# Fitting a nanobody to a GntR-family regulator

The target, a GntR-family transcriptional regulator from Bacillota, posed a problem of mixed chemistry. Its site placed positively charged side chains beside nonpolar ones and a glycine-rich turn. Covering such a surface displaces water, which is favorable for nonpolar groups but costly for polar groups left without partners.

Target sequence: MEILISYQSKDPIYIQIVSQIKKLVLDGKLKHGDSIPAMRSLAKDLNVSVITVQKAYEILRDEGFLNTVVGKGTFVEMPEMHDLKINQKANLITKIDETIKFAYINGFNSDEFLDLVNLQVKLFDDMRKEK

Starting nanobody: QVQLVESGGGSVQAGGSLRLSCAASGYAISDLNIGWFRQAPGKEREGVAALDNEIGIIYYADSVKGRFTVSLDNAKNTVYLQMNSLKPEDTALYYCAAFSVESDKDVVGDDFDYWGQGTQVTVSA

The two are predicted to dock like this:
Amino acid sequence: MEILISYQSKDPIYIQIVSQIKKLVLDGKLKHGDSIPAMRSLAKDLNVSVITVQKAYEILRDEGFLNTVVGKGTFVEMPEMHDLKINQKANLITKIDETIKFAYINGFNSDEFLDLVNLQVKLFDDMRKEK
Amino acid sequence: QVQLVESGGGSVQAGGSLRLSCAASGYAISDLNIGWFRQAPGKEREGVAALDNEIGIIYYADSVKGRFTVSLDNAKNTVYLQMNSLKPEDTALYYCAAFSVESDKDVVGDDFDYWGQGTQVTVSA
Repeated sequence: MEILISYQSKDPIYIQIVSQIKKLVLDGKLKHGDSIPAMRSLAKDLNVSVITVQKAYEILRDEGFLNTVVGKGTFVEMPEMHDLKINQKANLITKIDETIKFAYINGFNSDEFLDLVNLQVKLFDDMRKEK
Repeated sequence: QVQLVESGGGSVQAGGSLRLSCAASGYAISDLNIGWFRQAPGKEREGVAALDNEIGIIYYADSVKGRFTVSLDNAKNTVYLQMNSLKPEDTALYYCAAFSVESDKDVVGDDFDYWGQGTQVTVSA
């Protein structure tokens, strides 16, 4: 399992760990029942605190991506896709609300905001296709 | 050498409660990571709860979450497992296990170094 920590990212280290493990599970590179490294082992490999890894694993367990079996280890669990979207929808709405408020406070109207969103989605989709 | 002695087992009806004790000697309980394990006849031993004393986190098996609670009494050098809302499937021989917080081991993924002899818990329907 390869996780890359960026100290120049705005995301906290534990969020970077969460995001990369989620991606590996959703991409099928980590499968249901696969063993995940012990917290202290991963902390050593990444040169981060055990508490940072513990927090990442806790979030992943709460979201249904990991299951911990006391005395045996931590394992990948594959949440049902529609349950995953339901749990993440509220988070997405919150981020959209924050972005709308920023836009309106800085003088963008609804039409200007929506045009920017459409443009950025198109640019992001075009960049994904050039891979 | 660390020695662990469990006590507090017994027979109880479903819905009842028991509190298991694990008294440690040879080491301060605050310097140990502690696990509770159980083994029912014909089954593999399974982890029930584990305390990582270094970072202050307690893990529980899904089957006991909300019913079992781990606590410490440093003055008595003892860890407790409070078992509430007991079910017949909780019937097992319960073990206390430990290793030093100074080791590079995790309570969820590594073997425990010291084991008690076990105390029997029997829950009748």

All structures and outcomes here were computed predictions, and none was measured experimentally. Residues are numbered sequentially along each chain, without an antibody scheme.

At the start, the binder's Asp52 and Glu54 in CDR2 and Asp106 in CDR3 formed salt bridges with target Arg40, and binder Asp104 paired with target Lys44. Binder Ile55 and Ile57 rested against a target helix, while the backbone of binder Val108 bonded to the turn. Each step tested swaps in the binder against the incumbent, the best design so far.

## 1. p.Tyr59His/p.Asp106Met

The pair p.Tyr59His/p.Asp106Met ranked far worse than the starting design. Binder Tyr59 had only grazed the target, but Asp106 had lain against target Ala38 and Arg40 and hydrogen-bonded to the backbone of Met39 and Arg40. Methionine lacks the carboxylate for those bonds and the salt bridge. The variant could not be placed reliably, however, and neither swap could be blamed alone.

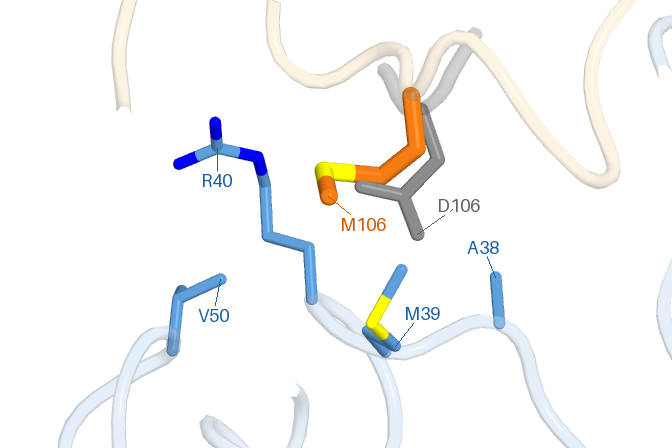
The binder swap p.Asp106Met, with the old side chain gray, the new one orange, and target Ala38, Met39, Arg40 and Val50 blue. The close-ups each come from a single predicted structure, whose polar contacts are dashed; the text follows the consensus of the predictions, so the two can differ.

## 2. p.Asp52Pro/p.Tyr59Lys

Computed binding went down sharply with p.Asp52Pro/p.Tyr59Lys. Proline removed a partner of target Arg40, and lysine put a positive charge where tyrosine had skirted target Met39 and Arg61. Either might have hurt, but no dependable complex emerged to show how.

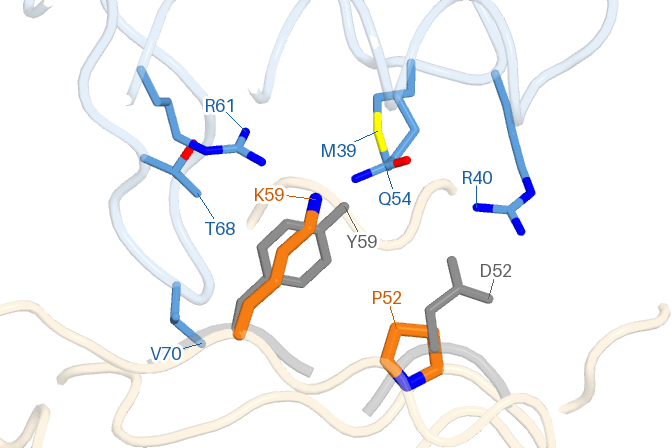
The p.Asp52Pro/p.Tyr59Lys variant laid onto the earlier design's pose, near target Met39, Arg40 and Arg61.

## 3. p.Tyr59Phe/p.Val108Thr

The combination p.Tyr59Phe/p.Val108Thr ranked better and became the incumbent. Binder Phe59 settled against target Met39, which tyrosine had only brushed. Binder Thr108 kept valine's contact with target Thr68 and its backbone hydrogen bonds to Gly71, Lys72 and Gly73. An aromatic ring suits methionine's polarizable side chain, a plausible source of the gain, although the swaps were not tested separately.

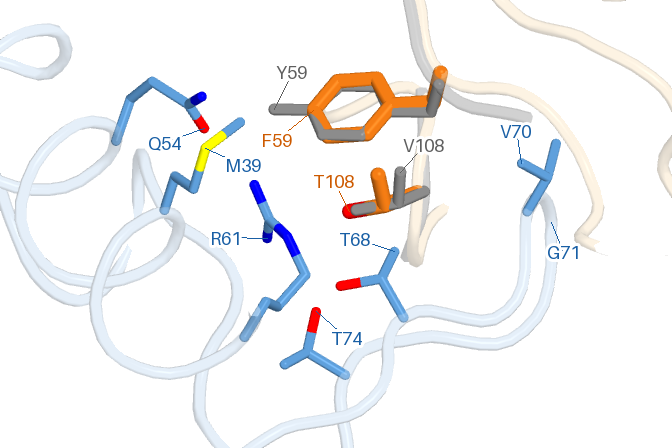
The swaps p.Tyr59Phe/p.Val108Thr with target Met39, Thr68, Val70 and Gly71.

## 4. p.Asp52Leu

The swap p.Asp52Leu was predicted to be severely damaging. Leucine could not replace aspartate's salt bridge to target Arg40, suggesting that this incumbent depended on that charge. The modelled complex was too uncertain to locate the leucine.

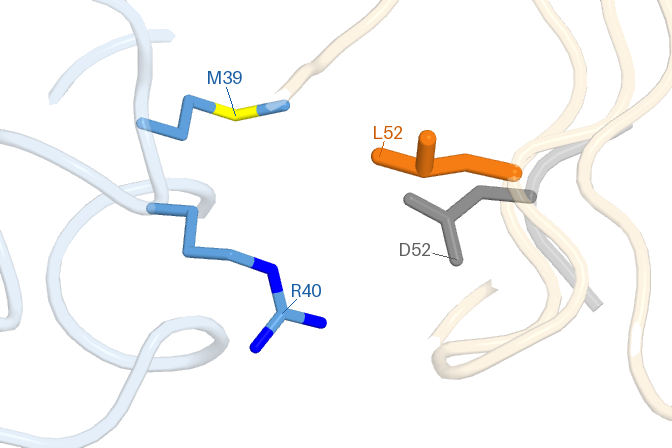
The swap p.Asp52Leu beside target Met39 and Arg40.

## 5. p.Phe59His

With p.Phe59His, the nanobody was predicted to bind much more weakly. The smaller, more polar ring only skimmed target Met39, and binder Thr108 lost its backbone bond to target Gly71. Binder Asp104 regained a salt bridge to target Lys44, absent in the incumbent, but this apparently did not compensate.

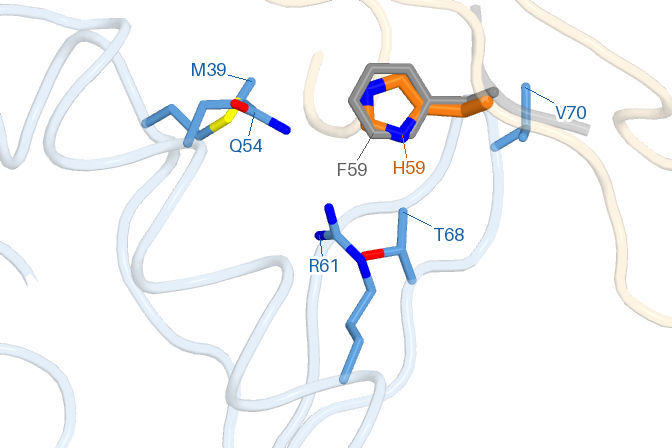
The swap p.Phe59His among target Met39, Arg61, Thr68 and Val70.

## 6. p.Phe59Lys/p.Asp106Lys

The double swap p.Phe59Lys/p.Asp106Lys ranked far worse and yielded no trustworthy binding geometry. It removed both the ring against target Met39 and a carboxylate paired with target Arg40. Repulsion between the new lysines and the target's basic surface may have added to the cost.

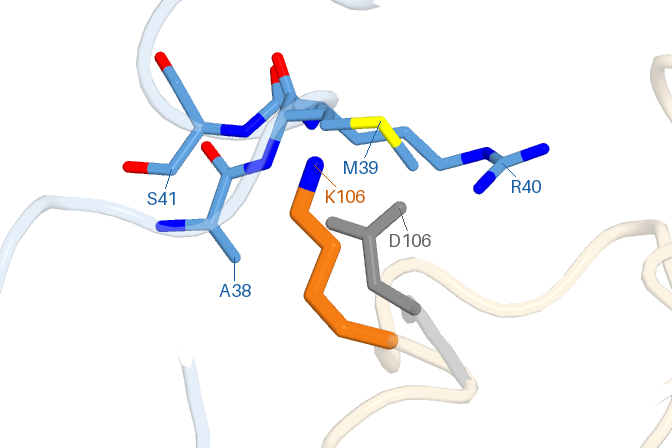
The swap p.Asp106Lys, with the variant laid onto the earlier design's pose, near target Ala38, Met39, Arg40 and Ser41.

## 7. p.Phe59Leu/p.Asp104Ala

Together, p.Phe59Leu/p.Asp104Ala were expected to reduce affinity. Binder Leu59 lost the packing against target Met39 and made only glancing contact with Thr68 and Val70. Binder position 104 touched the target lightly both before and after. Hydrophobicity alone may therefore have been insufficient at position 59, though the lost charge could also have mattered.

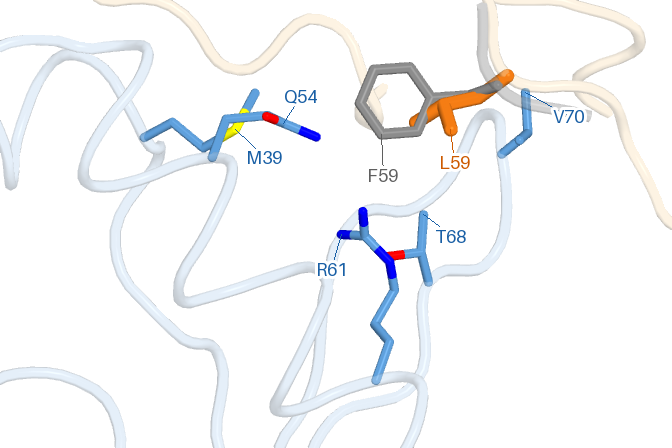
The swap p.Phe59Leu with target Met39, Thr68 and Val70.

## 8. p.Asp106Gly

Computed binding fell steeply with p.Asp106Gly, and the binder's placement became uncertain. The aspartate had fitted against target Ala38, Met39 and Arg40, engaging both backbone and charge. Glycine offers no side chain and makes loops more flexible, so lost bonds and a looser CDR3 were both possible causes.

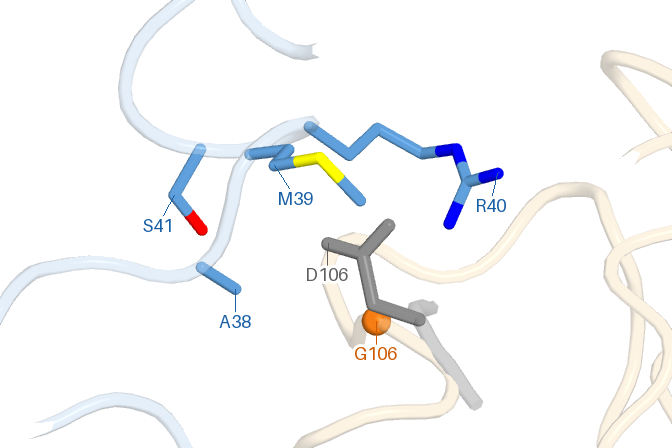
The swap p.Asp106Gly beside target Ala38, Met39, Arg40 and Ser41.

## 9. p.Val107Ser/p.Gly109Phe

The variant p.Val107Ser/p.Gly109Phe ranked worse. Binder Ser107, like valine, hardly engaged the target. Binder Phe109 leaned on target Ala38 and Gly73, whereas glycine had merely grazed Lys72 and Gly73. The added contact did not explain the decline.

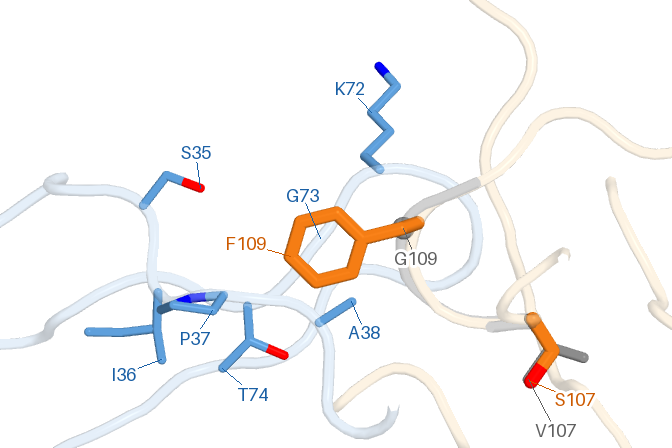
The swaps p.Val107Ser/p.Gly109Phe near target Ala38, Lys72 and Gly73.

## 10. p.Gly109Tyr

The swap p.Gly109Tyr was predicted to be damaging. Tyrosine also lay against target Ala38 and Gly73, while binder Asp106 lost its packing against target Arg40. A ring in this orientation may have disturbed the neighboring part of CDR3.

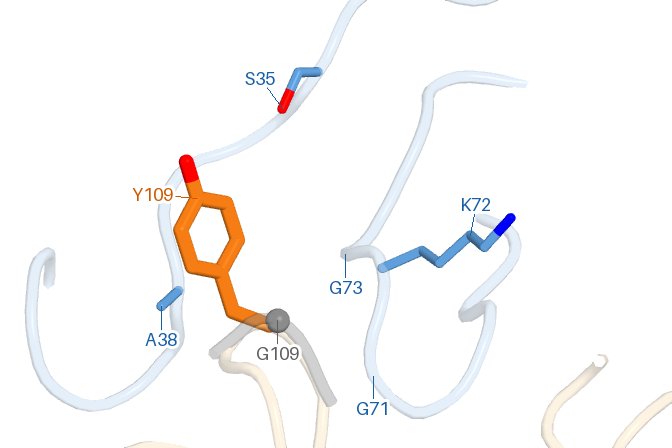
The swap p.Gly109Tyr with target Ala38, Gly71, Lys72 and Gly73.

## 11. p.Ile57Leu

Computed binding went down with p.Ile57Leu. Both isomers rested against target Gln54, so the contacts gave no explanation. Isoleucine's branching close to the backbone may have suited CDR2 better.

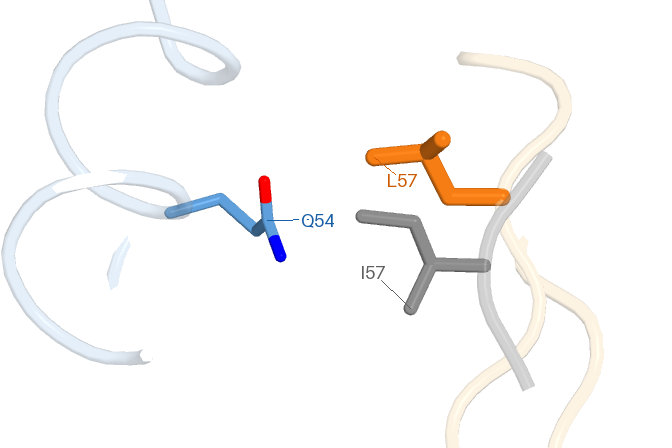
The swap p.Ile57Leu beside target Gln54.

## 12. p.Thr108Arg

The swap p.Thr108Arg was expected to reduce affinity greatly, and no reliable complex was predicted. Threonine had sat against target Thr68 with its backbone bonded to the turn. A long, charged side chain was probably hard to accommodate where the chains approached so closely.

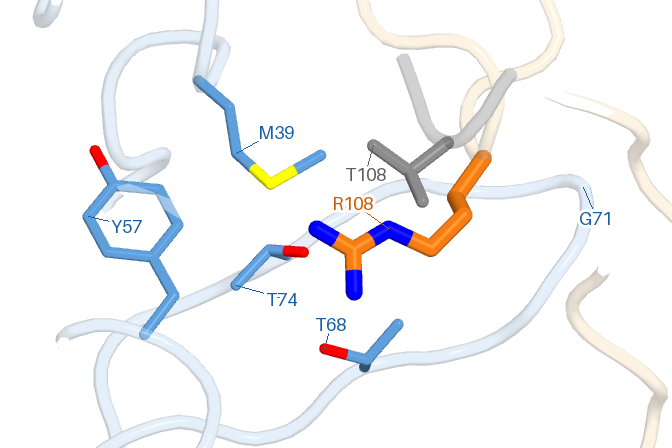
The swap p.Thr108Arg among target Met39, Tyr57, Thr68, Gly71 and Thr74.

## 13. p.Phe59Ser

The p.Phe59Ser variant ranked worse. Serine no longer reached target Met39. Binder Ile55 also lost its packing against target Gln54, and binder Asp106 its packing and hydrogen bond at target Arg40. New contacts from binder Glu54 and Asp104, to target Arg40 and Lys44 respectively, apparently did not offset the missing ring.

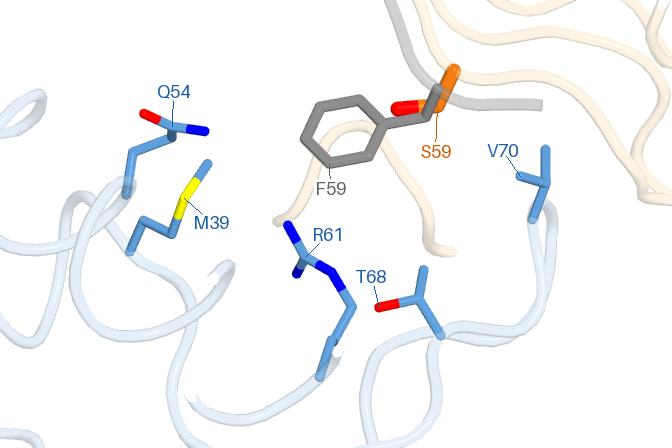
The swap p.Phe59Ser with target Met39, Gln54 and Val70.

## 14. p.Gly109Phe

Alone, p.Gly109Phe was predicted to be tolerated, ranking about level with the incumbent, which was retained. The ring now lay against target Lys72 rather than Ala38 and Gly73. The comparison with step 9 suggested that p.Val107Ser had caused that decline, at least in the company of binder Phe109.

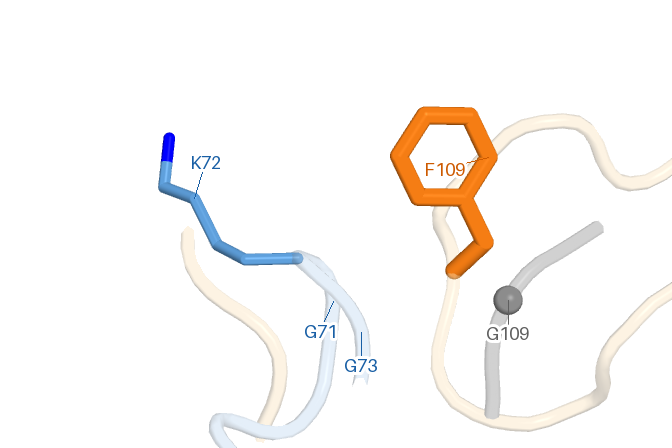
The swap p.Gly109Phe beside target Gly71, Lys72 and Gly73.

## 15. p.Thr108Leu

With p.Thr108Leu, the nanobody was predicted to bind more tightly, and the swap was carried forward. Leucine kept the contact with target Thr68 and the backbone bonds to the turn, perhaps filling the space better with its larger nonpolar side chain. The charged contacts also shifted: binder Asp106 lost its packing, hydrogen bond and salt bridge with target Arg40, while binder Asp104 paired with target Lys44.

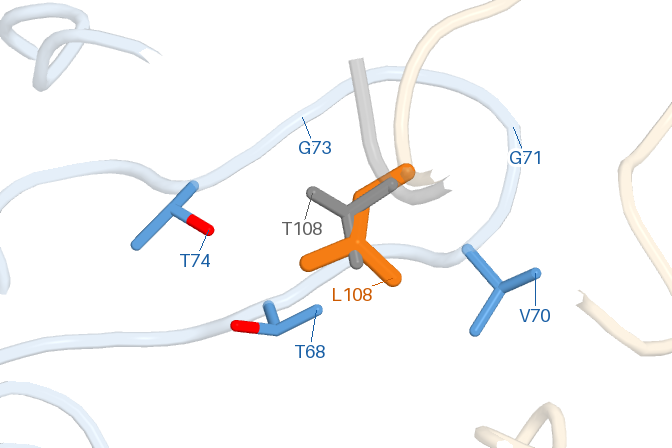
The swap p.Thr108Leu among target Thr68, Val70, Gly71, Gly73 and Thr74.

## 16. p.Asp52Leu

On this incumbent, p.Asp52Leu was predicted to be advantageous and was kept. Binder position 52 traded its salt bridge with target Arg40 for nonpolar contact with Met39. The arginine still had partners in binder Glu54 and Asp104.

The same swap had ranked far worse in step 4, on a background differing only at position 108. Binder Leu108 had plausibly rearranged the contacts around the arginine enough to make binder Asp52 dispensable.

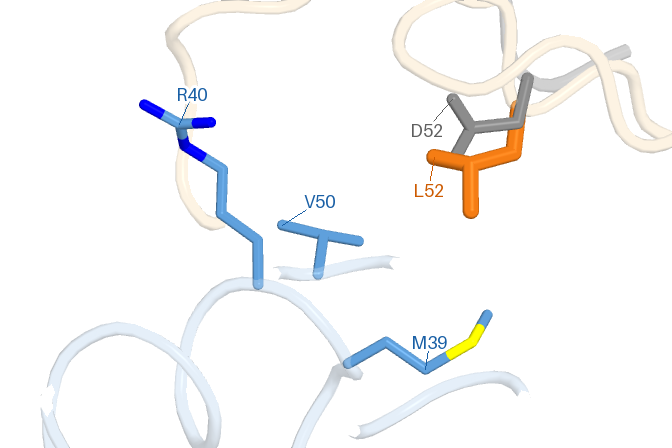
The swap p.Asp52Leu with target Met39, Arg40 and Val50.

## 17. p.Glu54Lys

The charge reversal p.Glu54Lys ranked far worse. The salt bridge to target Arg40 disappeared, and lysine, probably repelled, found no lasting contact. Binder Leu52 and Ile55 lost their packing against target Met39 and Gln54 respectively, although binder Asp104 gained packing against target Lys44. The glutamate may thus have helped hold CDR2 in place.

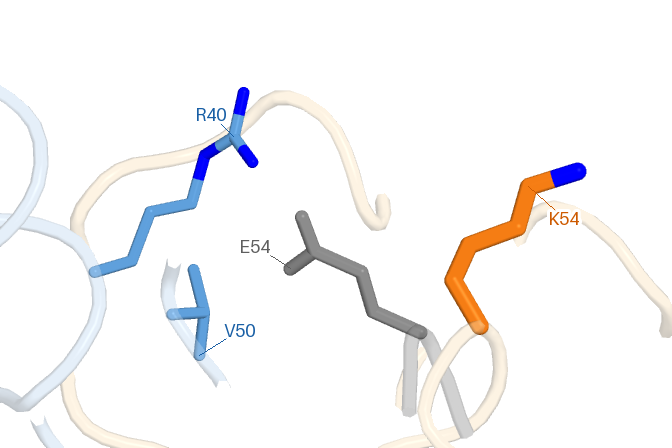
The swap p.Glu54Lys near target Arg40 and Val50.

## What this target asked of a binder

The best design came from step 16, carried p.Asp52Leu/p.Tyr59Phe/p.Val108Leu, and ranked far better than the start, with a confidently predicted interface.

Final nanobody: QVQLVESGGGSVQAGGSLRLSCAASGYAISDLNIGWFRQAPGKEREGVAALLNEIGIIFYADSVKGRFTVSLDNAKNTVYLQMNSLKPEDTALYYCAAFSVESDKDVLGDDFDYWGQGTQVTVSA

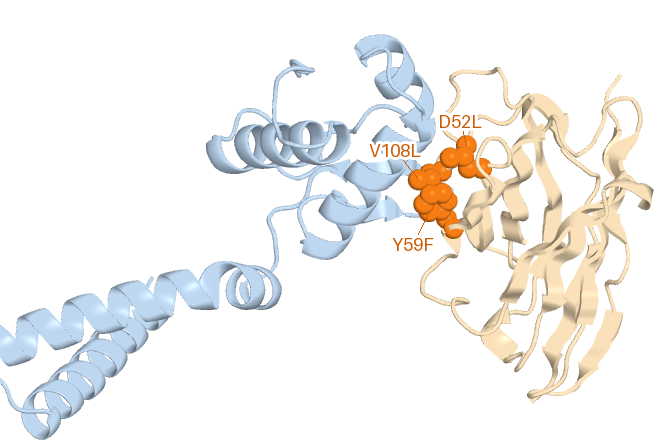
The whole final complex, with the target pale blue, the binder pale orange and side chains differing from the start as orange spheres.

The predictions favored nonpolar side chains of particular shapes: binder Phe59 and Leu52 against target Met39, and binder Leu108 against target Thr68, its backbone bonded to the turn. Isoleucine outranked leucine at binder position 57. Binder Ile55 covered target Val50, Ile51 and Gln54, and framework Phe37 met target Gly71, but neither was varied.

They also favored acidic partners for target Arg40, finally supplied by binder Glu54 and Asp104, the latter also reaching target Lys44. Which acids mattered depended on context: binder Asp52 and Asp106 were both costly to replace alongside Thr108, and Leu52 helped only alongside Leu108.

The predictions argued against positive charge at binder positions 54 and 108, against smaller or more polar replacements for Phe59, and against expecting any gain from an aromatic ring at position 109. They favored adding nonpolar contact while keeping the target's arginine paired and its turn hydrogen-bonded.